Student: The target is the sulfur carrier subunit of molybdopterin synthase from Galdieria, and the binder is a nanobody.

Target sequence: MTTCCEVTILLFASAKEAMKCSRLQLVVSHSTCVRELVNQILPKEYPALTEFLKFSQIALNCEYIDKDSNHLLQQGDEIAIIVPVSGG

Starting design: QVQLQESGGGLVQAGGSLRLSCVASGRIDDSYLFVWFRQAPGKERKFVAAILGSSTDYAESVKGRFTISRDNAKNTVHLQMNSLKPEDTAVYYCHSYSLREEKEYWGKGTQVTVSS

Predicted starting complex, target first:
């Protein structure tokens, strides 16, 4: 049993531009849930994402998920930060 | 550029229904985010509804009245609009963003006019 998972953070639009990349790889413990990733881990590891995380929707593996979800992350999960698409 | 083509707009009386369709010129799958926006004359474009995979989201003003759905086999997304109000009058735009390809696709809009 692995004690850690590798997950991918997908970045779009202004978040992609602010981070200067479209993808981030992140290692988290196998007990990490979406809520912890969004509210604790990502703001700490990538402070530039903090404001985007407040106003964006989150998708897990191409499905919307509540930012407060207790769903546990798994190896290979893709988490998309979907910023509002007003104005292109 | 890739095109989205909206259809199904028109004139309808308040309380009526319309079903909008958005057909993509290319193949789509569940990694494609589809969003309906609407824009009244002289106003900013506003979010109406979105679908990603099987999950959906709606603007508060349309919850319970509008239903977004997708048919990947036909490269089509629909917006079922029930209990229409004059306030729903706008040009409705279909927009798509591929989460994996990082490409956007835009429609040209279809007019919806709701008379009182």
């Amino acid at each position: 049993m692995t004690t850690c998972c590798e997950v991918t953070i997908l970045l779009f639009a202004s978040a992609k531009e602010a981070m200067k990349c479209s993808r981030l790889q992140l290692v988290v413990s196998h007990s990490t849930c979406v809520r912890e990733l969004v509210n604790q881990i990502l703001p700490k590891e990538y402070p530039a994402l903090t404001e985007f995380l407040k106003f964006s929707q989150i998708a897990l593996n191409c499905e919307y998920i509540d930012k407060d979800s207790n769903h546990l992350l798994q190896q290979g999960d893709e988490i998309a930060i979907i910023v509002p698409v007003s104005g292109g | 550029q890739v095109q989205l083509q909206e259809s199904g707009g028109g004139l309808v009386q308040a309380g009526g229904s319309l079903r909008l369709s958005c057909v993509a010129s290319g193949r789509i799958d569940d990694s494609y985010l589809f969003v309906w926006f609407r824009q009244a004359p002289g106003k900013e474009r506003k979010f109406v509804a979105a679908i990603l995979g099987s999950s959906t989201d709606y603007a508060e003003s349309v919850k319970g009245r509008f239903t977004i759905s997708r048919d990947n086999a036909k490269n089509t997304v629909h917006l079922q609009m029930n209990s229409l109000k004059p306030e729903d009058t706008a040009v409705y735009y279909c927009h798509s963003y591929s989460l994996r390809e990082e490409k956007e696709y835009w429609g040209k809009g279809t007019q919806v006019t709701v008379s009182s």

Where is the site?

Tutor: It spans target strand residues such as Q57, A80 and I82, and loop residues including F12, C62, E63, Y64 and V85. Numbering runs sequentially along each chain, with no antibody scheme. All structures and binding changes here are computed, not measured.

Student: The starting design is the current lead, and replacements are always in the binder. In CDR3, H95 rests against target V85. Does H95A make the binder stickier?

Tutor: No, less sticky by prediction, with no reliable pose. Alanine is probably too short to cover that valine.

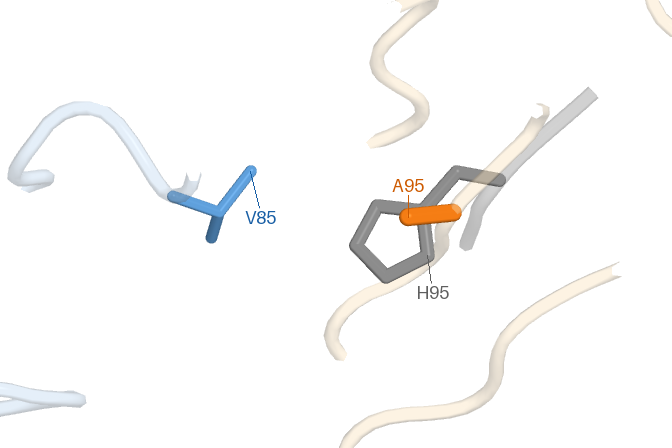
H95A beside target V85, with the old side chain gray, the new one orange and the target blue. Here and below, any dashes link polar atoms that lie close in one sampled model; the text counts only contacts that most of the models share.

Student: G53 in CDR2 grazes target C62 and E63. Can the G53R variant out-bind the current lead?

Tutor: No, it is predicted to fall short, and its placement is uncertain. The loop may need glycine's small size or flexibility.

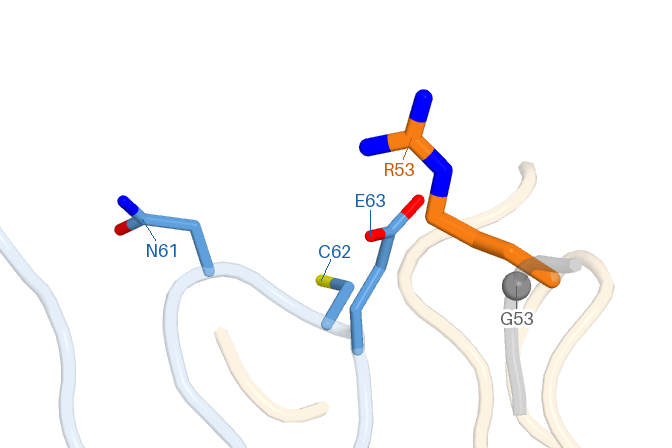
G53R with target N61, C62 and E63.

Student: D30 in CDR1 just brushes target C62. Quick sanity check on D30G: gain, loss, or wash?

Tutor: A predicted loss, without a dependable pose. So faint a contact hardly explains it; glycine might loosen the loop.

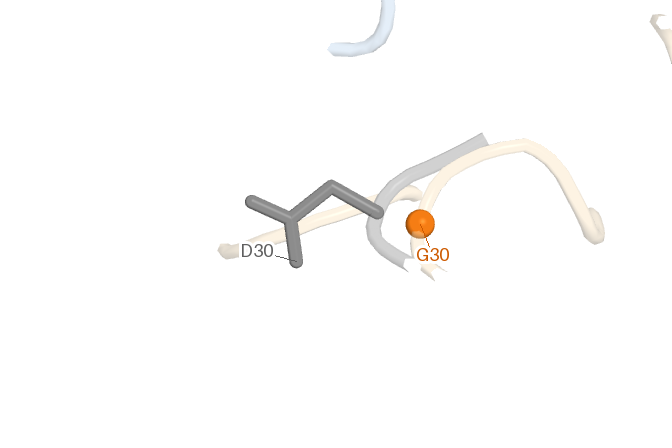
D30G, with no target residue close enough to draw.

Student: S31 skims target C62, S54 and S55 hydrogen-bond to target E63, S55 also holds target Y64, and L99 lies against target F12. Is it true that S31F, S54R, S55L and L99I together would leave binding unaffected?

Tutor: No, predicted binding drops, and no clear arrangement emerges. Losing the serine hydroxyls is a plausible cause, but this trial cannot separate the replacements.

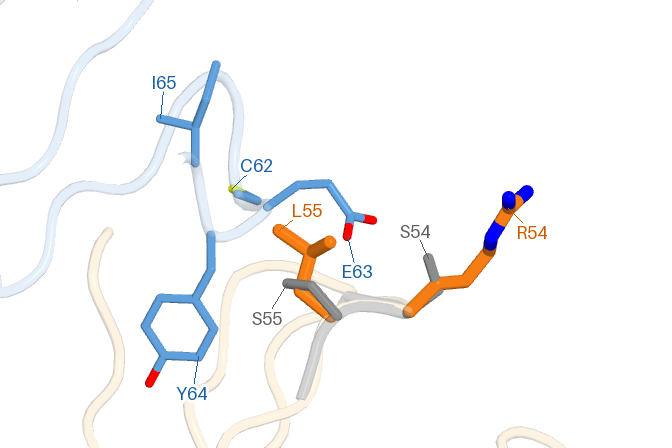
S55L and S54R overlaid on the earlier pose, with target C62, E63, Y64 and I65.

Student: Binder D57 hydrogen-bonds to target Q57. Does D57E make it stickier?

Tutor: No, less sticky in the model, which cannot place it with confidence. The charge is unchanged, so the extra length probably suits that bond poorly.

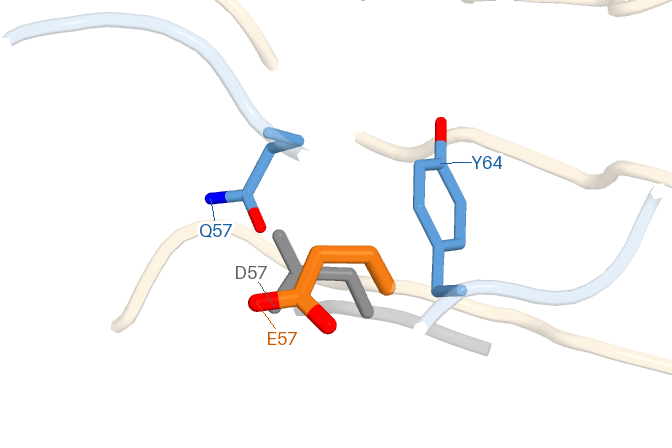
D57E with target Q57 and Y64.

Student: L33 grazes target Y64 and I82, A50 sits against that tyrosine, and G53 and S55 meet the target's E63 loop. Can a variant with L33D, A50G, G53D and S55F out-bind the current lead?

Tutor: No, it falls short in prediction, and its pose is unresolved. Added acid near target E63 or lost serine bonds could contribute, though neither is isolated.

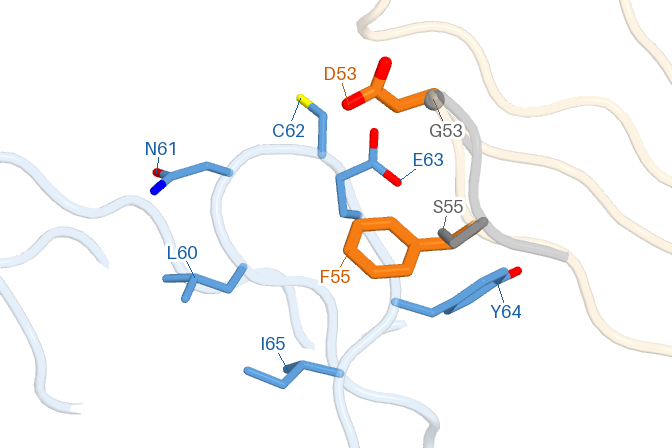
S55F and G53D overlaid on the earlier pose, with target residues L60 through I65.

Student: L52 nestles against target C62 and Y64. Gain, loss, or wash for L52W?

Tutor: A computed loss, with no trustworthy pose. Tryptophan may be too bulky for a space that leucine fits.

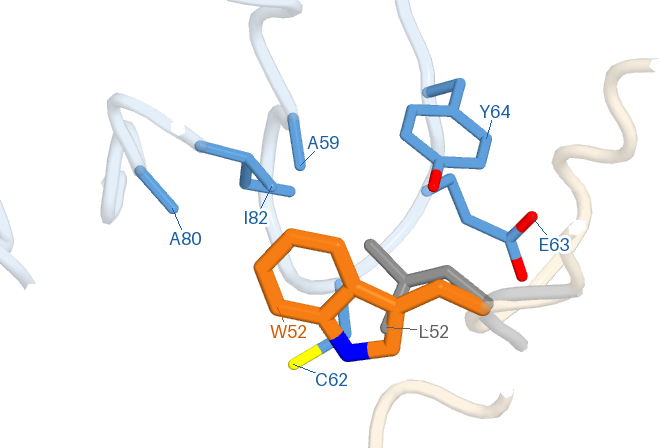
L52W overlaid on the earlier pose, with target C62, E63, Y64 and I82.

Student: S54 bonds to target E63 through both backbone and side chain. Would S54Q leave binding unaffected?

Tutor: No, binding is expected to drop, and the docking is uncertain. Glutamine can donate hydrogen bonds, but probably overshoots where a short hydroxyl fits.

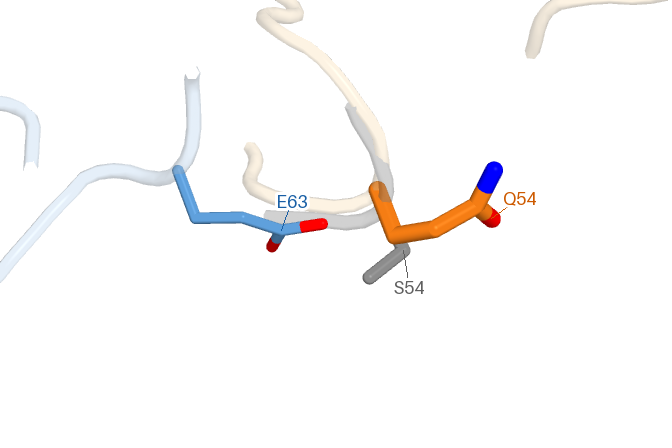
S54Q with target E63.

Student: L99 leans on target F12. Does L99M make the binder stickier?

Tutor: No, the prediction is less sticky, with no settled pose. Both are hydrophobic, so leucine's particular shape may matter.

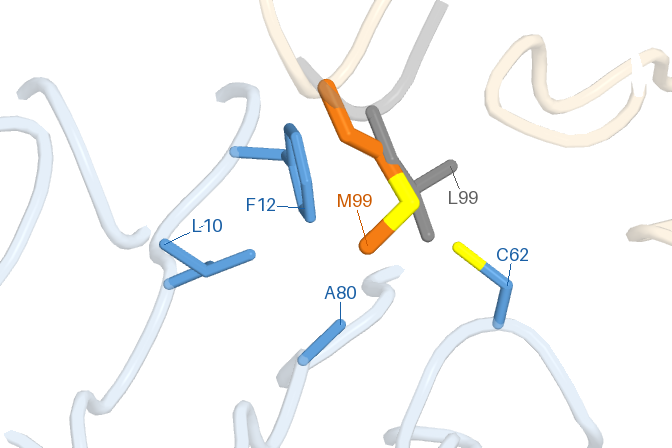
L99M with target L10, F12, C62 and A80.

Student: E102 in CDR3 forms a salt bridge with target K16 and a hydrogen bond to target S22. Can E102H out-bind the current lead?

Tutor: No, it is modelled as falling short, and its position is unclear. A ring may not reach polar partners as a longer, flexible side chain does.

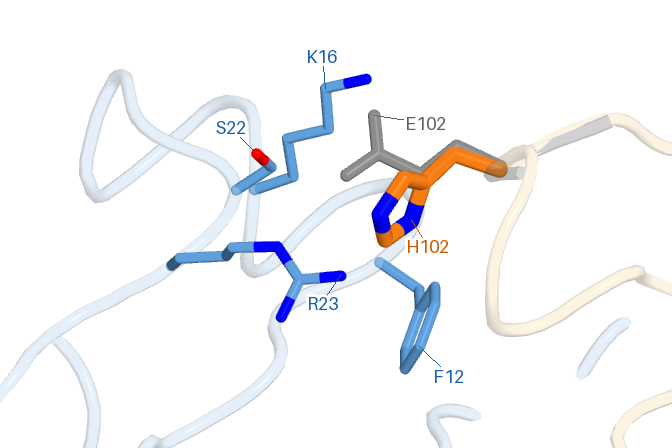
E102H overlaid on the earlier pose, with target F12, K16, S22 and R23.

Student: Back to L52, against target C62 and Y64. Is L52K a gain, loss, or wash?

Tutor: A predicted loss, lacking a convincing pose. Lysine would put charge into a packing role; like tryptophan, it seems a poor substitute for a compact hydrophobe.

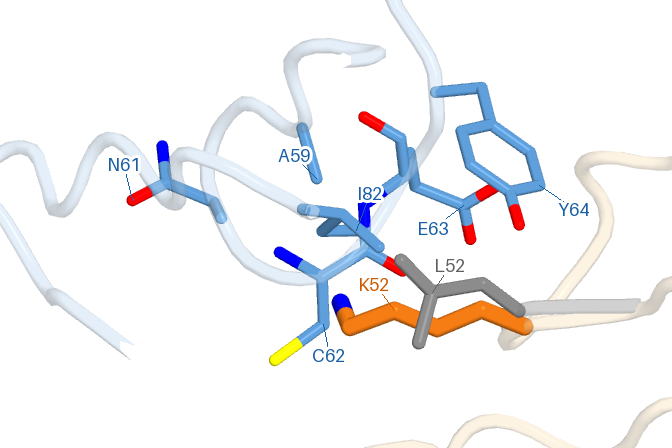
L52K overlaid on the earlier pose, with target C62, E63, Y64 and I82.

Student: L33 and A50 adjoin target Y64, while S54 and S55 bond to target E63. Would L33M, A50L, S54K and S55L together leave binding unaffected?

Tutor: No, computed binding falls, and the complex is poorly defined. All enlarge or lengthen side chains, so crowding is possible, but no single replacement can be blamed.

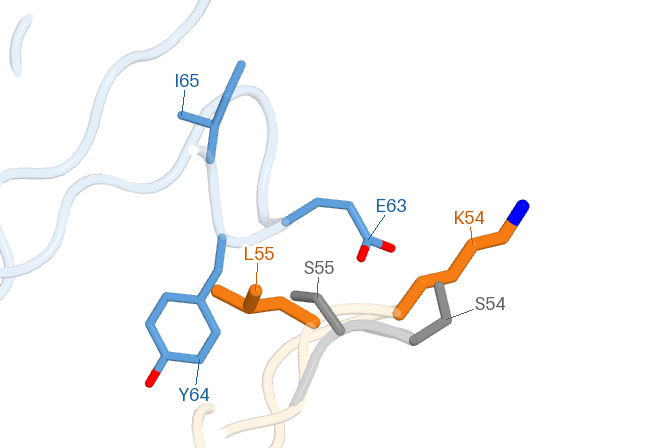
S55L and S54K overlaid on the earlier pose, with target E63, Y64 and I65.

Student: E104 in CDR3 has no lasting target contact. Does E104K make the binder stickier?

Tutor: No, it is predicted to be less sticky, with no reliable placement. The contacts don't explain this.

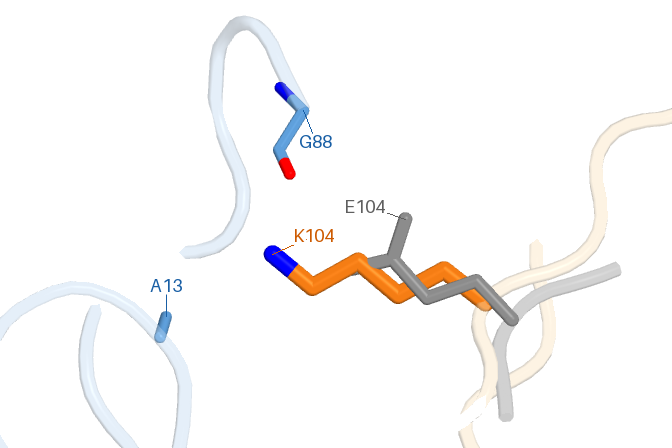
E104K with target A13 and G88.

Student: S31 skims target C62, T56 skims target Y64, L52 touches both, and Y97 lies on target F12. Can S31T, L52Y, T56S and Y97R together out-bind the current lead?

Tutor: No, the variant falls short in the model, its pose in doubt. That fits the other L52 trials, although arginine beside target F12 could also contribute.

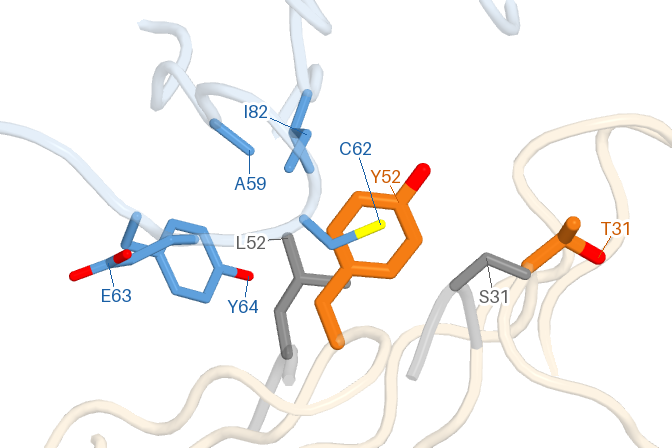
L52Y and S31T with target A59, C62, E63, Y64 and I82.

Student: Now S31D alone, where serine lightly touches target C62. Gain, loss, or wash?

Tutor: An expected loss, with no firm pose. That slight contact offers little explanation.

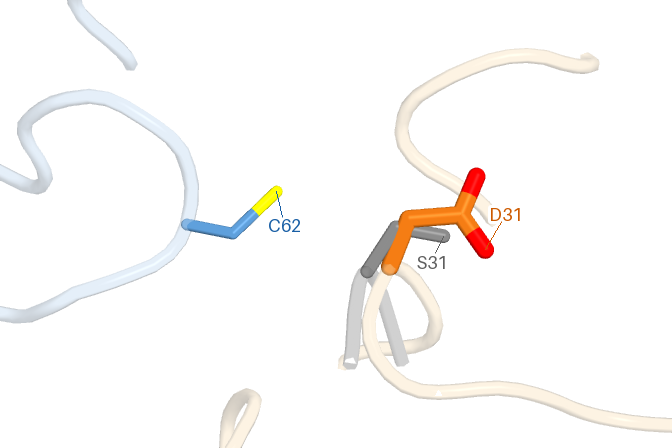
S31D with target C62.

Student: L33 in CDR1 only grazes target Y64 and I82. Is it true that L33Q would leave binding unaffected?

Tutor: No, predicted binding rises, and this becomes the current lead. Q33 hydrogen-bonds to target Y64. Its amide probably turns a marginal contact into a specific one, which leucine's side chain cannot do.

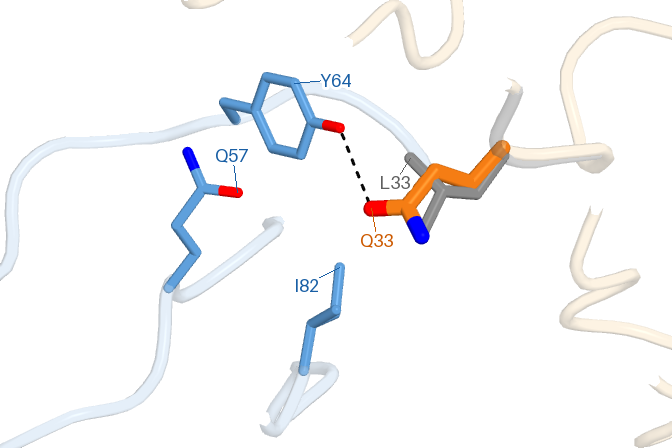
L33Q with target Q57, Y64 and I82.

Student: S55 lies against target E63 and Y64, hydrogen-bonding to the glutamate and the tyrosine's backbone. Does adding S55G make the binder stickier?

Tutor: No, far less sticky by prediction, and no credible pose remains. Glycine removes the hydroxyl and the packing, and may let CDR2 move too freely.

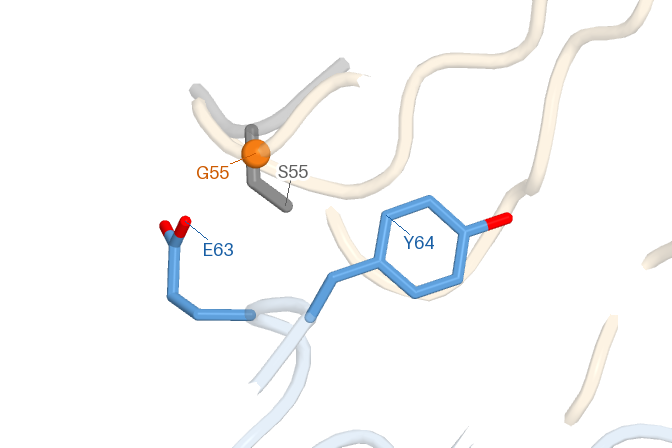
S55G with target E63 and Y64.

Student: Y97 in CDR3 rests on target F12. Can Y97L out-bind the current lead?

Tutor: Yes, by a large predicted margin, so it joins L33Q in the current lead. L97 still touches target F12, so the contacts alone don't explain the gain. A smaller hydrophobe may fit the ring more comfortably.

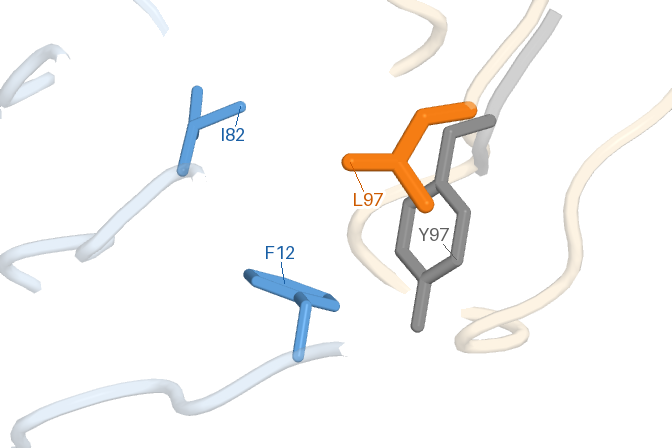
Y97L with target F12 and I82.

Student: D30 brushes target C62, Y32 has no stable contact, S55 holds target E63 and Y64, and E102 meets target F12, K16 and S22. Gain, loss, or wash for D30N, Y32F, S55T and E102Q together?

Tutor: A predicted gain, and all are carried forward. N30 and F32 change no contacts. T55 gives up the side-chain bond to target E63 but keeps the backbone bond, the packing and the bond to target Y64's backbone.

Q102 loses the salt bridge, stays against target F12, and hydrogen-bonds to target R23 and the backbones of target L11 and S22. Binder L52 now also touches target E63, and binder R100's backbone bonds to target R23. The amide's ability to both donate and accept may help, but no replacement earns the credit alone.

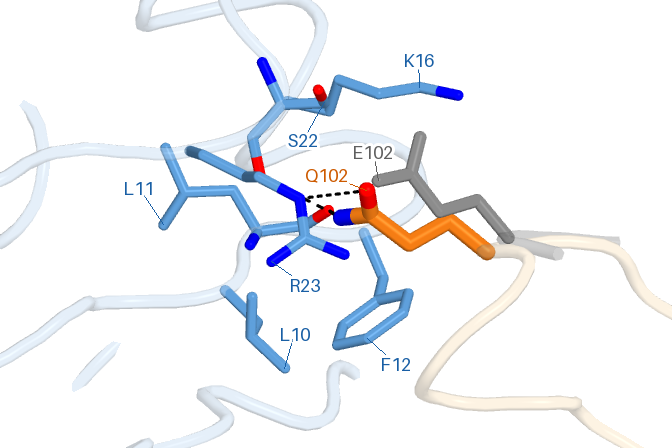
E102Q with target L10, L11, F12, K16, S22 and R23.

Student: Which design is best overall?

Tutor: That one, carrying D30N, Y32F, L33Q, S55T, Y97L and E102Q. It has a confidently modelled interface and far better predicted binding than the start.

Final design: QVQLQESGGGLVQAGGSLRLSCVASGRIDNSFQFVWFRQAPGKERKFVAAILGSTTDYAESVKGRFTISRDNAKNTVHLQMNSLKPEDTAVYYCHSLSLREQKEYWGKGTQVTVSS

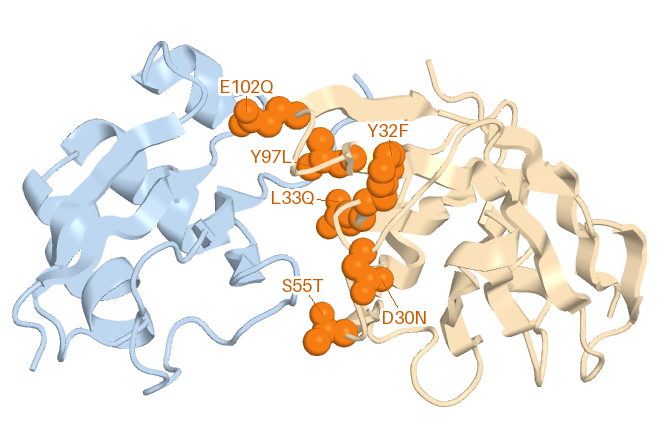
The final complex, with the target pale blue, the binder pale orange and side chains that differ from the start as orange spheres.

Student: So what does this target want from a binder?

Tutor: Along the target's C62 to Y64 loop, the predictions favor a compact CDR2: leucine at 52 for packing, glycine at 53, whose backbone bonds to that of target C62, and small hydroxyl residues at 54 and 55. Binder A50 and the amide of Q33 meet target Y64, while the short acid D57 reaches target Q57.

At target F12 they favor leucines at binder 97 and 99, the latter also contacting target C62, A80 and I82. Binder F37, H95 and W106 cover target V85. Position 102 seems suited to a long polar side chain, with glutamine supported only as part of a group.

The predictions argue against bulk or charge at binder 52 and 53, longer side chains at 54 and 57, and stripping 55 or 95 down to glycine or alanine, respectively. They also disfavor D30G, S31D and E104K, so a position with little target contact is not automatically free to change.